# Side-chain swaps in a nanobody against an Acinetobacter cupin protein

The target was a cupin type-2 domain-containing protein from Acinetobacter.

Target sequence: MTNQAFQPFKMQAHLIGLHVENFKTTIESIHNKARSQADWIIGLKDFESTQALHGHYWEKHPKGDETLLLLSGKILLSYCDGQFQNIQSVMLQAGEVIVVPQNTWHRLEVHEAGQLMFFTPAQGSKIEKVEGEADV

Starting nanobody sequence: QVQLQESGGGLVQPGGSLRLSCAASGLFVADVDASWYRQAPGKERELVATTSAADGITQYADSVKGRFTISRDNAKNTVSLQMNSLKPEDTAVYYCNLEFDLLAERYEYWGQGTQVTVSS

Co-folded model of the target and the binder:
């Protein structure tokens, strides 16, 4: 059992798990394939392309809001209804934060490479492939 | 939503070849780590071959190295396992496994399996 108290970690190799029942924090390796038991995950992602942020998929988080903090770069956030229609978009720029409400289909498209911090429900997310888009 | 359909299993003689295919819908195979597992009767499911989405590196169980090749075809959205020089010990149900990482959550998808029988 590793003692994690007072040990610094690089965010690029870890996820932070927040547990609402006991208010405990876990530090989880990004290489650990086991499913997190946390309620919320905080992470940092360096991204070069839309694929790095899974932007070829619509995603939603039924169990809570998602908060996105863009540290650098430029991302187009699009959201839509349950039939993937009535698409609306907002450009997120460096230093900005946006809240994606729970249970809202959304996707991210990279306009400039950078770093994204995400505060995301750890359970129950759903995905749908974006129609008409191919990944090479 | 995400569905996997395996094909290509069957009965072959020792020394023969088969090509297994896993067709995916609802995701792009270019985005996933892909693996083939097998399970013989009375045995634990074991990893046969895997390929990483990030770097394309492949890994194989020692028992199949040099005989089996995992590959993906992004245009057809399939993952394949080419099996050459088949042995009776390769007899098993073969399963396709795809793992898709979201930023905060990892998804895992399994096919229903395809039987490979190498007659002795």
């Amino acid at each position: 059992m590793t003692n994690q108290a007072f040990q610094p970690f690089k965010m690029q190799a870890h996820l932070i798990g927040l547990h609402v029942e006991n208010f405990k924090t876990t530090i989880e390796s990004i290489h650990n394939k086991a499913r997190s038991q946390a309620d919320w995950i905080i992470g940092l992602k360096d991204f070069e392309s839309t694929q790095a942020l899974h932007g070829h998929y619509w995603e939603k988080h039924p169990k809570g809001d998602e908060t996105l903090l863009l540290l650098s770069g430029k991302i187009l956030l699009s959201y839509c209804d349950g039939q993937f229609q009535n698409i609306q978009s907002v450009m997120l720029q460096a230093g900005e934060v946006i809240v994606v409400p729970q249970n809202t289909w959304h996707r991210l498209e990279v306009h400039e490479a950078g770093q994204l911090m995400f505060f995301t429900p750890a359970q129950g997310s759903k995905i749908e492939k974006v129609e008409g888009e191919a990944d090479v | 939503q995400v569905q996997l359909q395996e094909s290509g299993g069957g009965l072959v003689q020792p020394g023969g070849s088969l090509r297994l295919s896993c067709a995916a819908s609802g995701l792009f195979v270019a985005d996933v780590d892909a693996s083939w597992y097998r399970q013989a009767p009375g045995k634990e499911r074991e990893l046969v071959a895997t390929t990483s989405a990030a770097d394309g590196i492949t890994q194989y169980a020692d028992s199949v190295k040099g005989r089996f090749t995992i590959s993906r075809d992004n245009a057809k959205n399939t993952v394949s396992l080419q099996m050459n020089s088949l042995k009776p010990e390769d007899t098993a149900v073969y399963y396709c496994n795809l793992e898709f990482d979201l930023l905060a959550e990892r998804y895992e998808y399994w096919g229903q399996g395809t039987q490979v029988t190498v007659s002795s």

All structures and binding changes described here were computed predictions, not measurements.

## A104V

Binder A104, in CDR3, lay against target I41, F118 and T120. Swapping it for valine neither raised nor lowered predicted affinity appreciably, so the starting design remained the parent sequence. V104 kept those neighbours and reached target A122, while binder D101 replaced E99 in a salt bridge to target K33. The site apparently had room for a slightly larger nonpolar group.

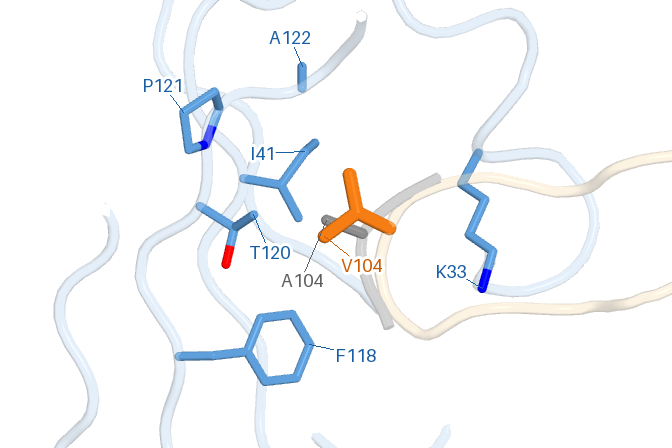
A104V, with the old side chain gray, the new one orange, and target residues including I41, F118, T120 and A122 blue. Each close-up shows one of several predicted models, with close polar atoms joined by dashes; some don't hold up in repeat predictions, and the text doesn't count them.

## G26E/D33W/D101K/L103V

Binder G26 grazed target Y57 and K129, and D33 paired with target K33. The D101 backbone hydrogen-bonded to target H54, and L103 rested on target K45 and F118. With these swaps installed, the candidate was predicted to be an inferior binder. No reliable pose emerged. Removing two acids and adding a lysine may have been unfavorable near target K33, but no swap was isolated.

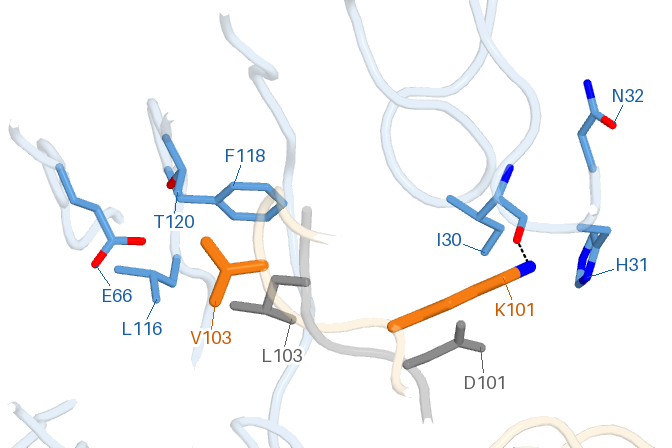
L103V and D101K, shown with target N32, E66, L116 and F118.

## F28L/A30G/L103S

In CDR1, F28 contacted target Y57, K129 and E133 through D135, and A30 brushed target Q51. In CDR3, L103 met target K45 and F118. Against the parent sequence, this candidate lost on predicted affinity and could not be placed with confidence. All three side chains shrank, so lost nonpolar packing was a plausible cause.

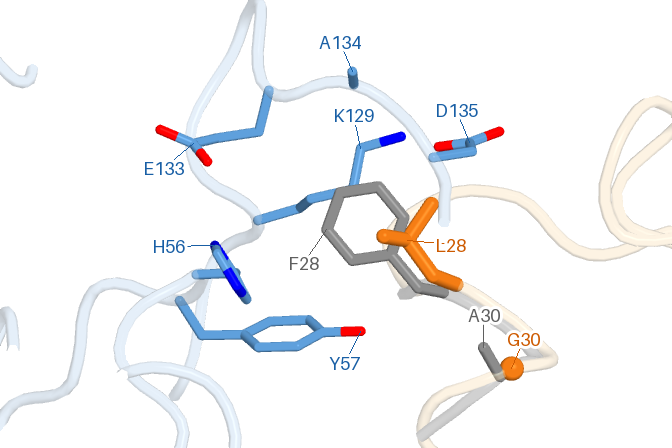
F28L and A30G, shown with target H56, Y57, K129 and E133.

## L27N

Binder L27 leaned on target Y57. When L27N was modeled, the complex was destabilized, and its geometry became uncertain. A polar amide probably suited the tyrosine ring less well than leucine had.

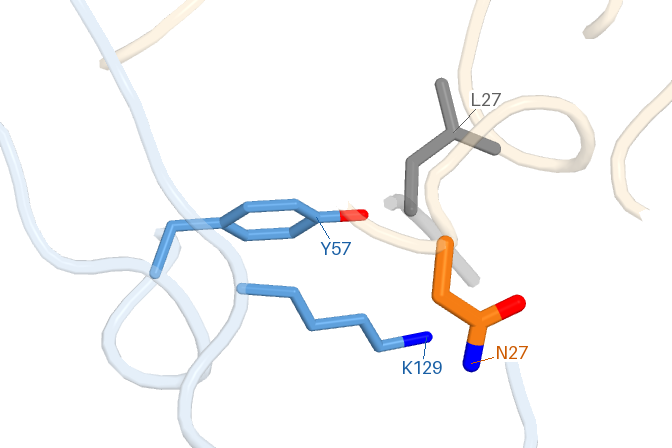
L27N, shown with target Y57 and K129.

## A104Q

The methyl group of binder A104 faced target I41, F118 and T120. With A104Q, computed affinity fell, and no dependable binding mode was found. Since valine had been tolerated, glutamine was probably too long or too polar for this largely hydrophobic patch.

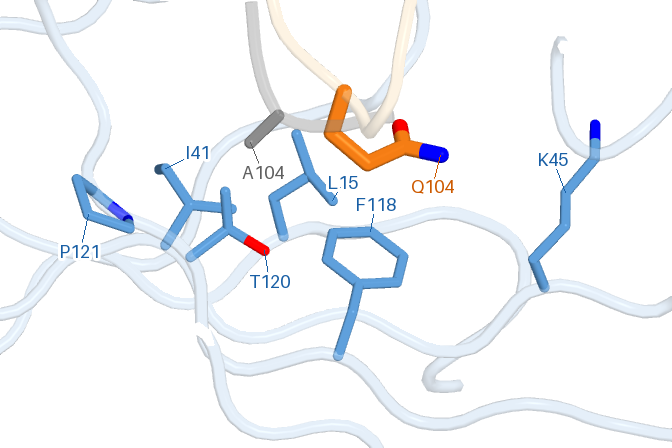
A104Q laid onto the parent's pose, with target I41, K45, F118 and T120.

## F28Y/F100L/L102N

Binder F28 lay among target Y57, K129 and E133 through D135. F100 touched target H54, Y57 and I127, and L102 touched target H54, E59 and I127. Carrying these swaps, the modeled complex appeared far more stable, and the candidate became the parent sequence.

Y28 added hydrogen bonds to the target backbone at V130 and E133, while L100 retained only target Y57. N102 hydrogen-bonded to target E59 and, through its backbone, to target K33. Binder A30, D31 and D101 gained polar links to target Q51, H56 and K33, respectively, though binder E99 lost its salt bridge. Supplying hydrogen-bond donors to target acceptors probably helped, but the gain belonged to the three swaps together.

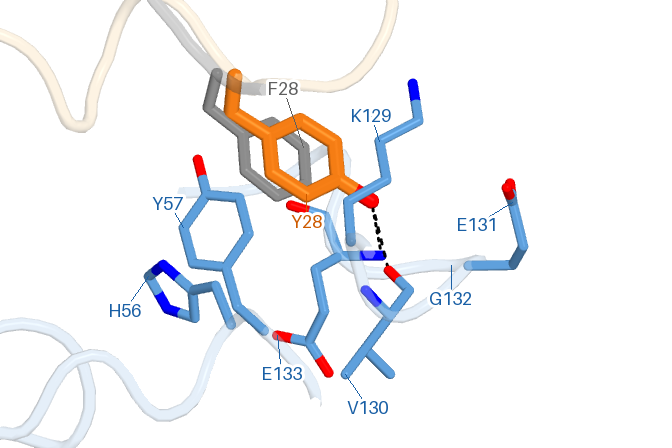
F28Y, shown with target Y57, K129, V130 and E133.

## E105W

Binder E105 lay against target Q123 and hydrogen-bonded to target G124 and S125. Tryptophan left predicted affinity about level with the parent sequence and was not kept. W105 gave up the hydrogen bonds and settled against target A34, A122 and Q123, while binder A104 regained target F118. The added packing may have offset the lost polar contacts.

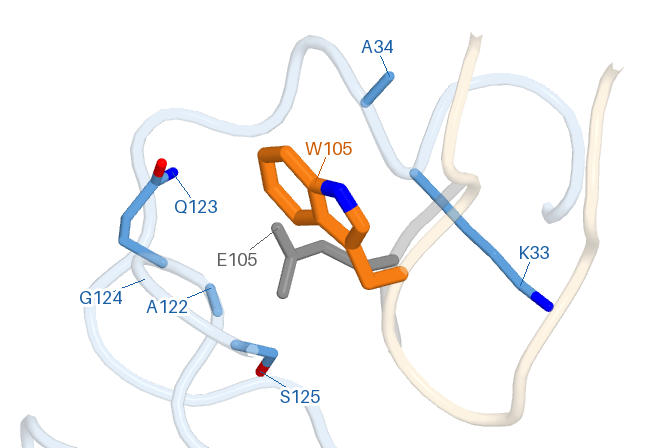
E105W, shown with target A34, A122, Q123 and S125.

## D31L

Binder D31, in CDR1, hydrogen-bonded to target Q51, H56 and Y57. With D31L installed, the nanobody was predicted to be a far inferior binder and had no trustworthy pose. A leucine side chain cannot accept hydrogen bonds, which suggested that this polar network anchored the loop.

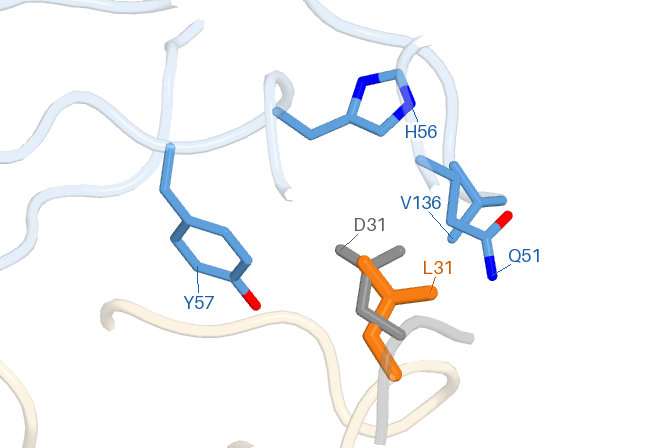
D31L, shown with target Q51, H56 and Y57.

## Y28I

Binder Y28 nestled among target H56, Y57, K129, E133 and A134 and bonded to the target backbone at V130 and E133. Against the parent sequence, Y28I lost on computed affinity. I28 kept the same packing partners and its backbone bond to target Y57, but the bonds to V130 and E133 vanished, as did that from binder D31 to target H56. The tyrosine's reach and hydroxyl therefore seemed to matter beyond simple hydrophobic contact.

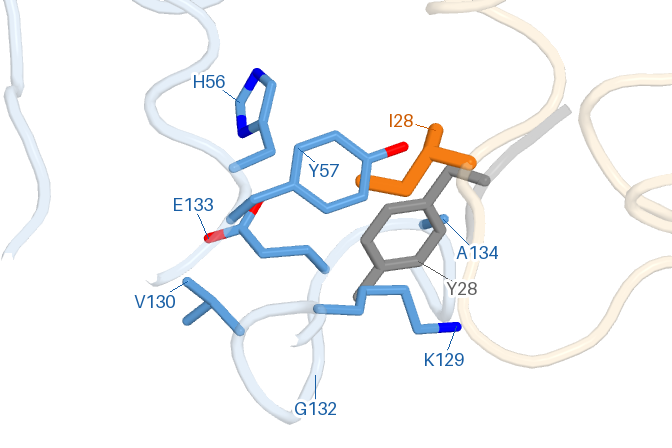
Y28I, shown with target H56, Y57, V130 and E133.

## A30K/D31M/N102S/L103W

The binder A30 backbone bonded to target Q51, D31 to target Q51, H56 and Y57, and N102 to target E59 and K33. L103 sat on target K45 and F118. When these swaps were modeled, the complex was strongly destabilized, leaving no credible pose. Losing D31 could have sufficed, judging by D31L, although the other swaps may have contributed.

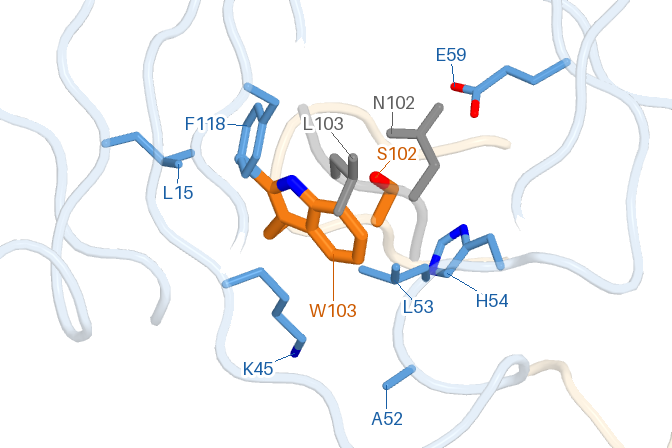
L103W and N102S, shown with target K45, H54, E59 and F118.

## Y28R/L100M/L103F/Y109F

Binder Y28 held the target loop around V130 and E133, L100 touched target Y57, L103 met target K45 and F118, and Y109 skimmed target I127. With these swaps, predicted affinity fell. R28 kept only target H56 and Y57, whereas M100, F103 and F109 all packed more extensively. Releasing the target loop, along with several polar contacts elsewhere, may have outweighed that extra packing.

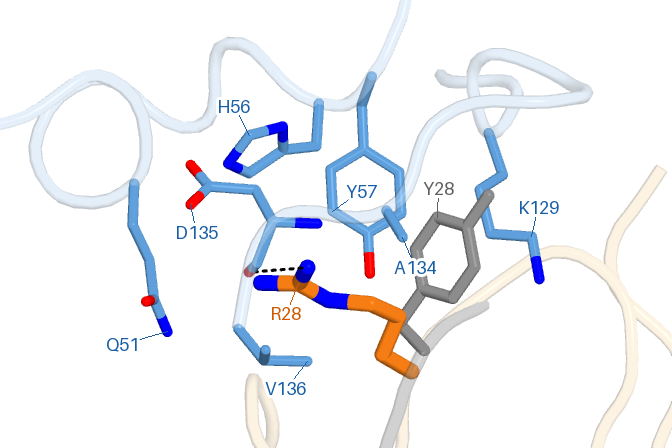
Y28R, shown with target H56, Y57, K129 and A134.

## R106N

Binder R106 ran alongside target K33. Carrying R106N, the modeled complex appeared about as stable as before, and the parent sequence was retained. N106 made only glancing contact with target K33 and A34, suggesting that an arginine beside a like-charged lysine had contributed little.

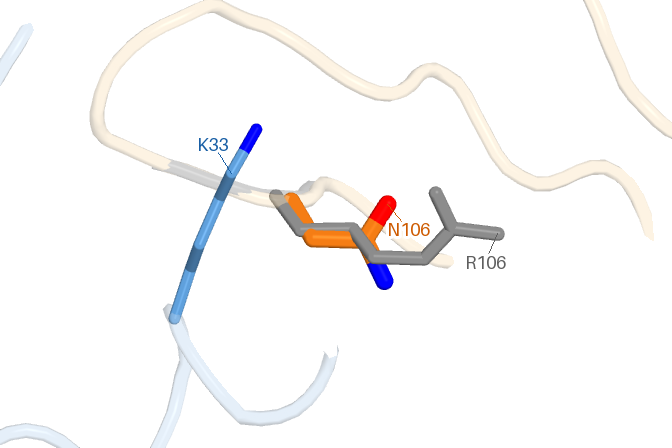
R106N, shown with target K33.

## D31Y/N102K/A104D

Binder D31 bonded to target Q51, H56 and Y57, N102 bonded to target E59 and K33, and A104 abutted target I41 and T120. These swaps lowered predicted affinity sharply. The pose shifted: Y31 touched target Q51, H56 and V136 without hydrogen bonding, K102 left target E59, and D104 made only faint contacts. A broken polar network and a charge at the hydrophobic patch were both plausible causes.

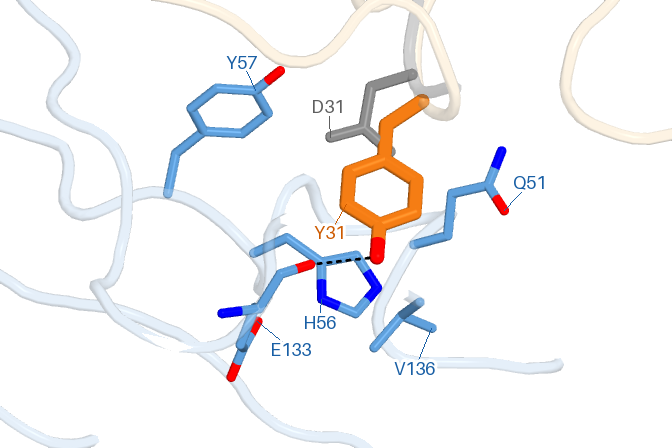
D31Y, shown with target Q51, H56, Y57 and V136.

## N102T

Binder N102 lay against target H54 and E59, hydrogen-bonding to E59 and, by its backbone, to target K33. With N102T installed, the candidate was predicted to be a superior binder and became the parent sequence. T102 kept the same interactions. Binder Y107 gained a bond to target E59, but D101 lost its links to target K33 and H54, and E105 withdrew from target Q123. These contacts did not clearly explain the gain.

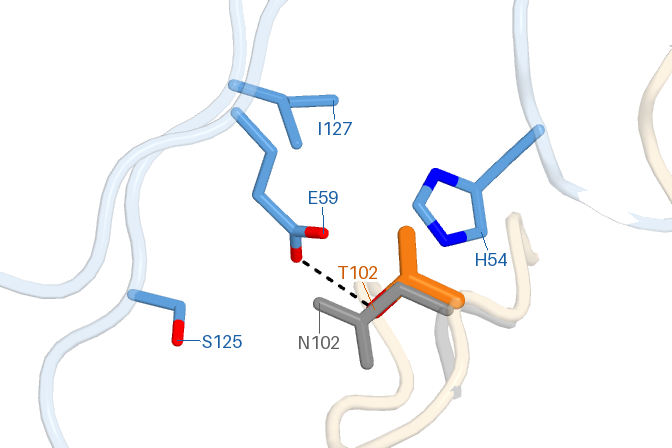
N102T, shown with target H54, E59, S125 and I127.

## E105Q/R106V/Y107H/E108S

In this parent, binder E105 only grazed target K33 and A122, as R106 did target H31 and A34. Y107 bonded to target E59 and S125 and touched target I127, while E108 had no consistent partner. The candidate won on predicted affinity, and its swaps were kept.

Q105 lay along target A122, Q123 and S125, hydrogen-bonding to target G124 and S125. V106 fitted against target K33 and A34, H107 kept the tyrosine's packing without its hydrogen bonds, and the salt bridge from binder D101 to target K33 returned. Closer seating of this part of CDR3 probably helped, though no single swap could be credited.

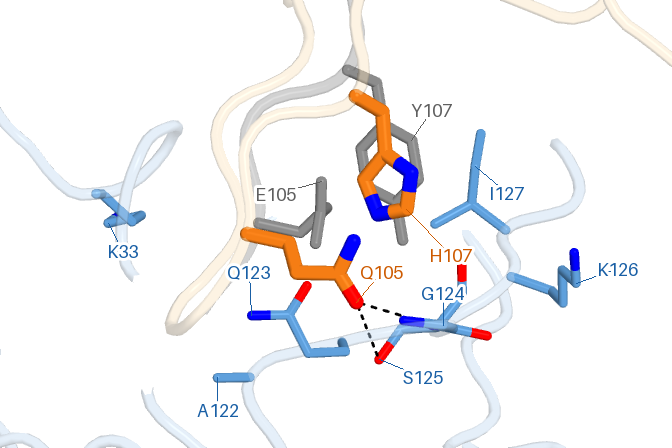
E105Q and Y107H, shown with target Q123, G124, S125 and I127.

## The combined swaps

The best design carried F28Y/F100L/L102T/E105Q/R106V/Y107H/E108S. It was predicted to bind far better than the starting nanobody, and its interface was modeled with confidence.

Final sequence: QVQLQESGGGLVQPGGSLRLSCAASGLYVADVDASWYRQAPGKERELVATTSAADGITQYADSVKGRFTISRDNAKNTVSLQMNSLKPEDTAVYYCNLELDTLAQVHSYWGQGTQVTVSS

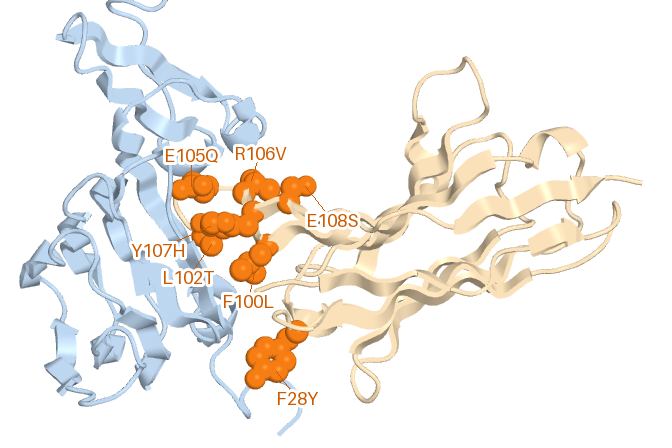
The final complex, with the target pale blue, the binder pale orange, and side chains changed from the start as orange spheres.

## What the predictions favored

In CDR1, the predictions favored aspartate at 31 to bond with target Q51, H56 and Y57, tyrosine at 28 to reach the target backbone from V130 to E133, and nonpolar leucine at 27 against target Y57. Single swaps supported each preference.

In CDR3, they favored a compact polar residue at 102 facing target E59, with threonine ahead of asparagine, and alanine or valine at 104 against target I41 and T120. The best design also placed acidic D101 by target K33, aliphatic L100, L103 and V106 on target Y57, F118 and A34, respectively, and polar Q105 and H107 near target S125. Support for these came only from combined swaps, and positions 105 and 106 tolerated quite different side chains.

The predictions argued against replacing D31 with hydrophobic residues, giving up Y28, making position 27 polar, or putting a long polar or charged side chain at 104.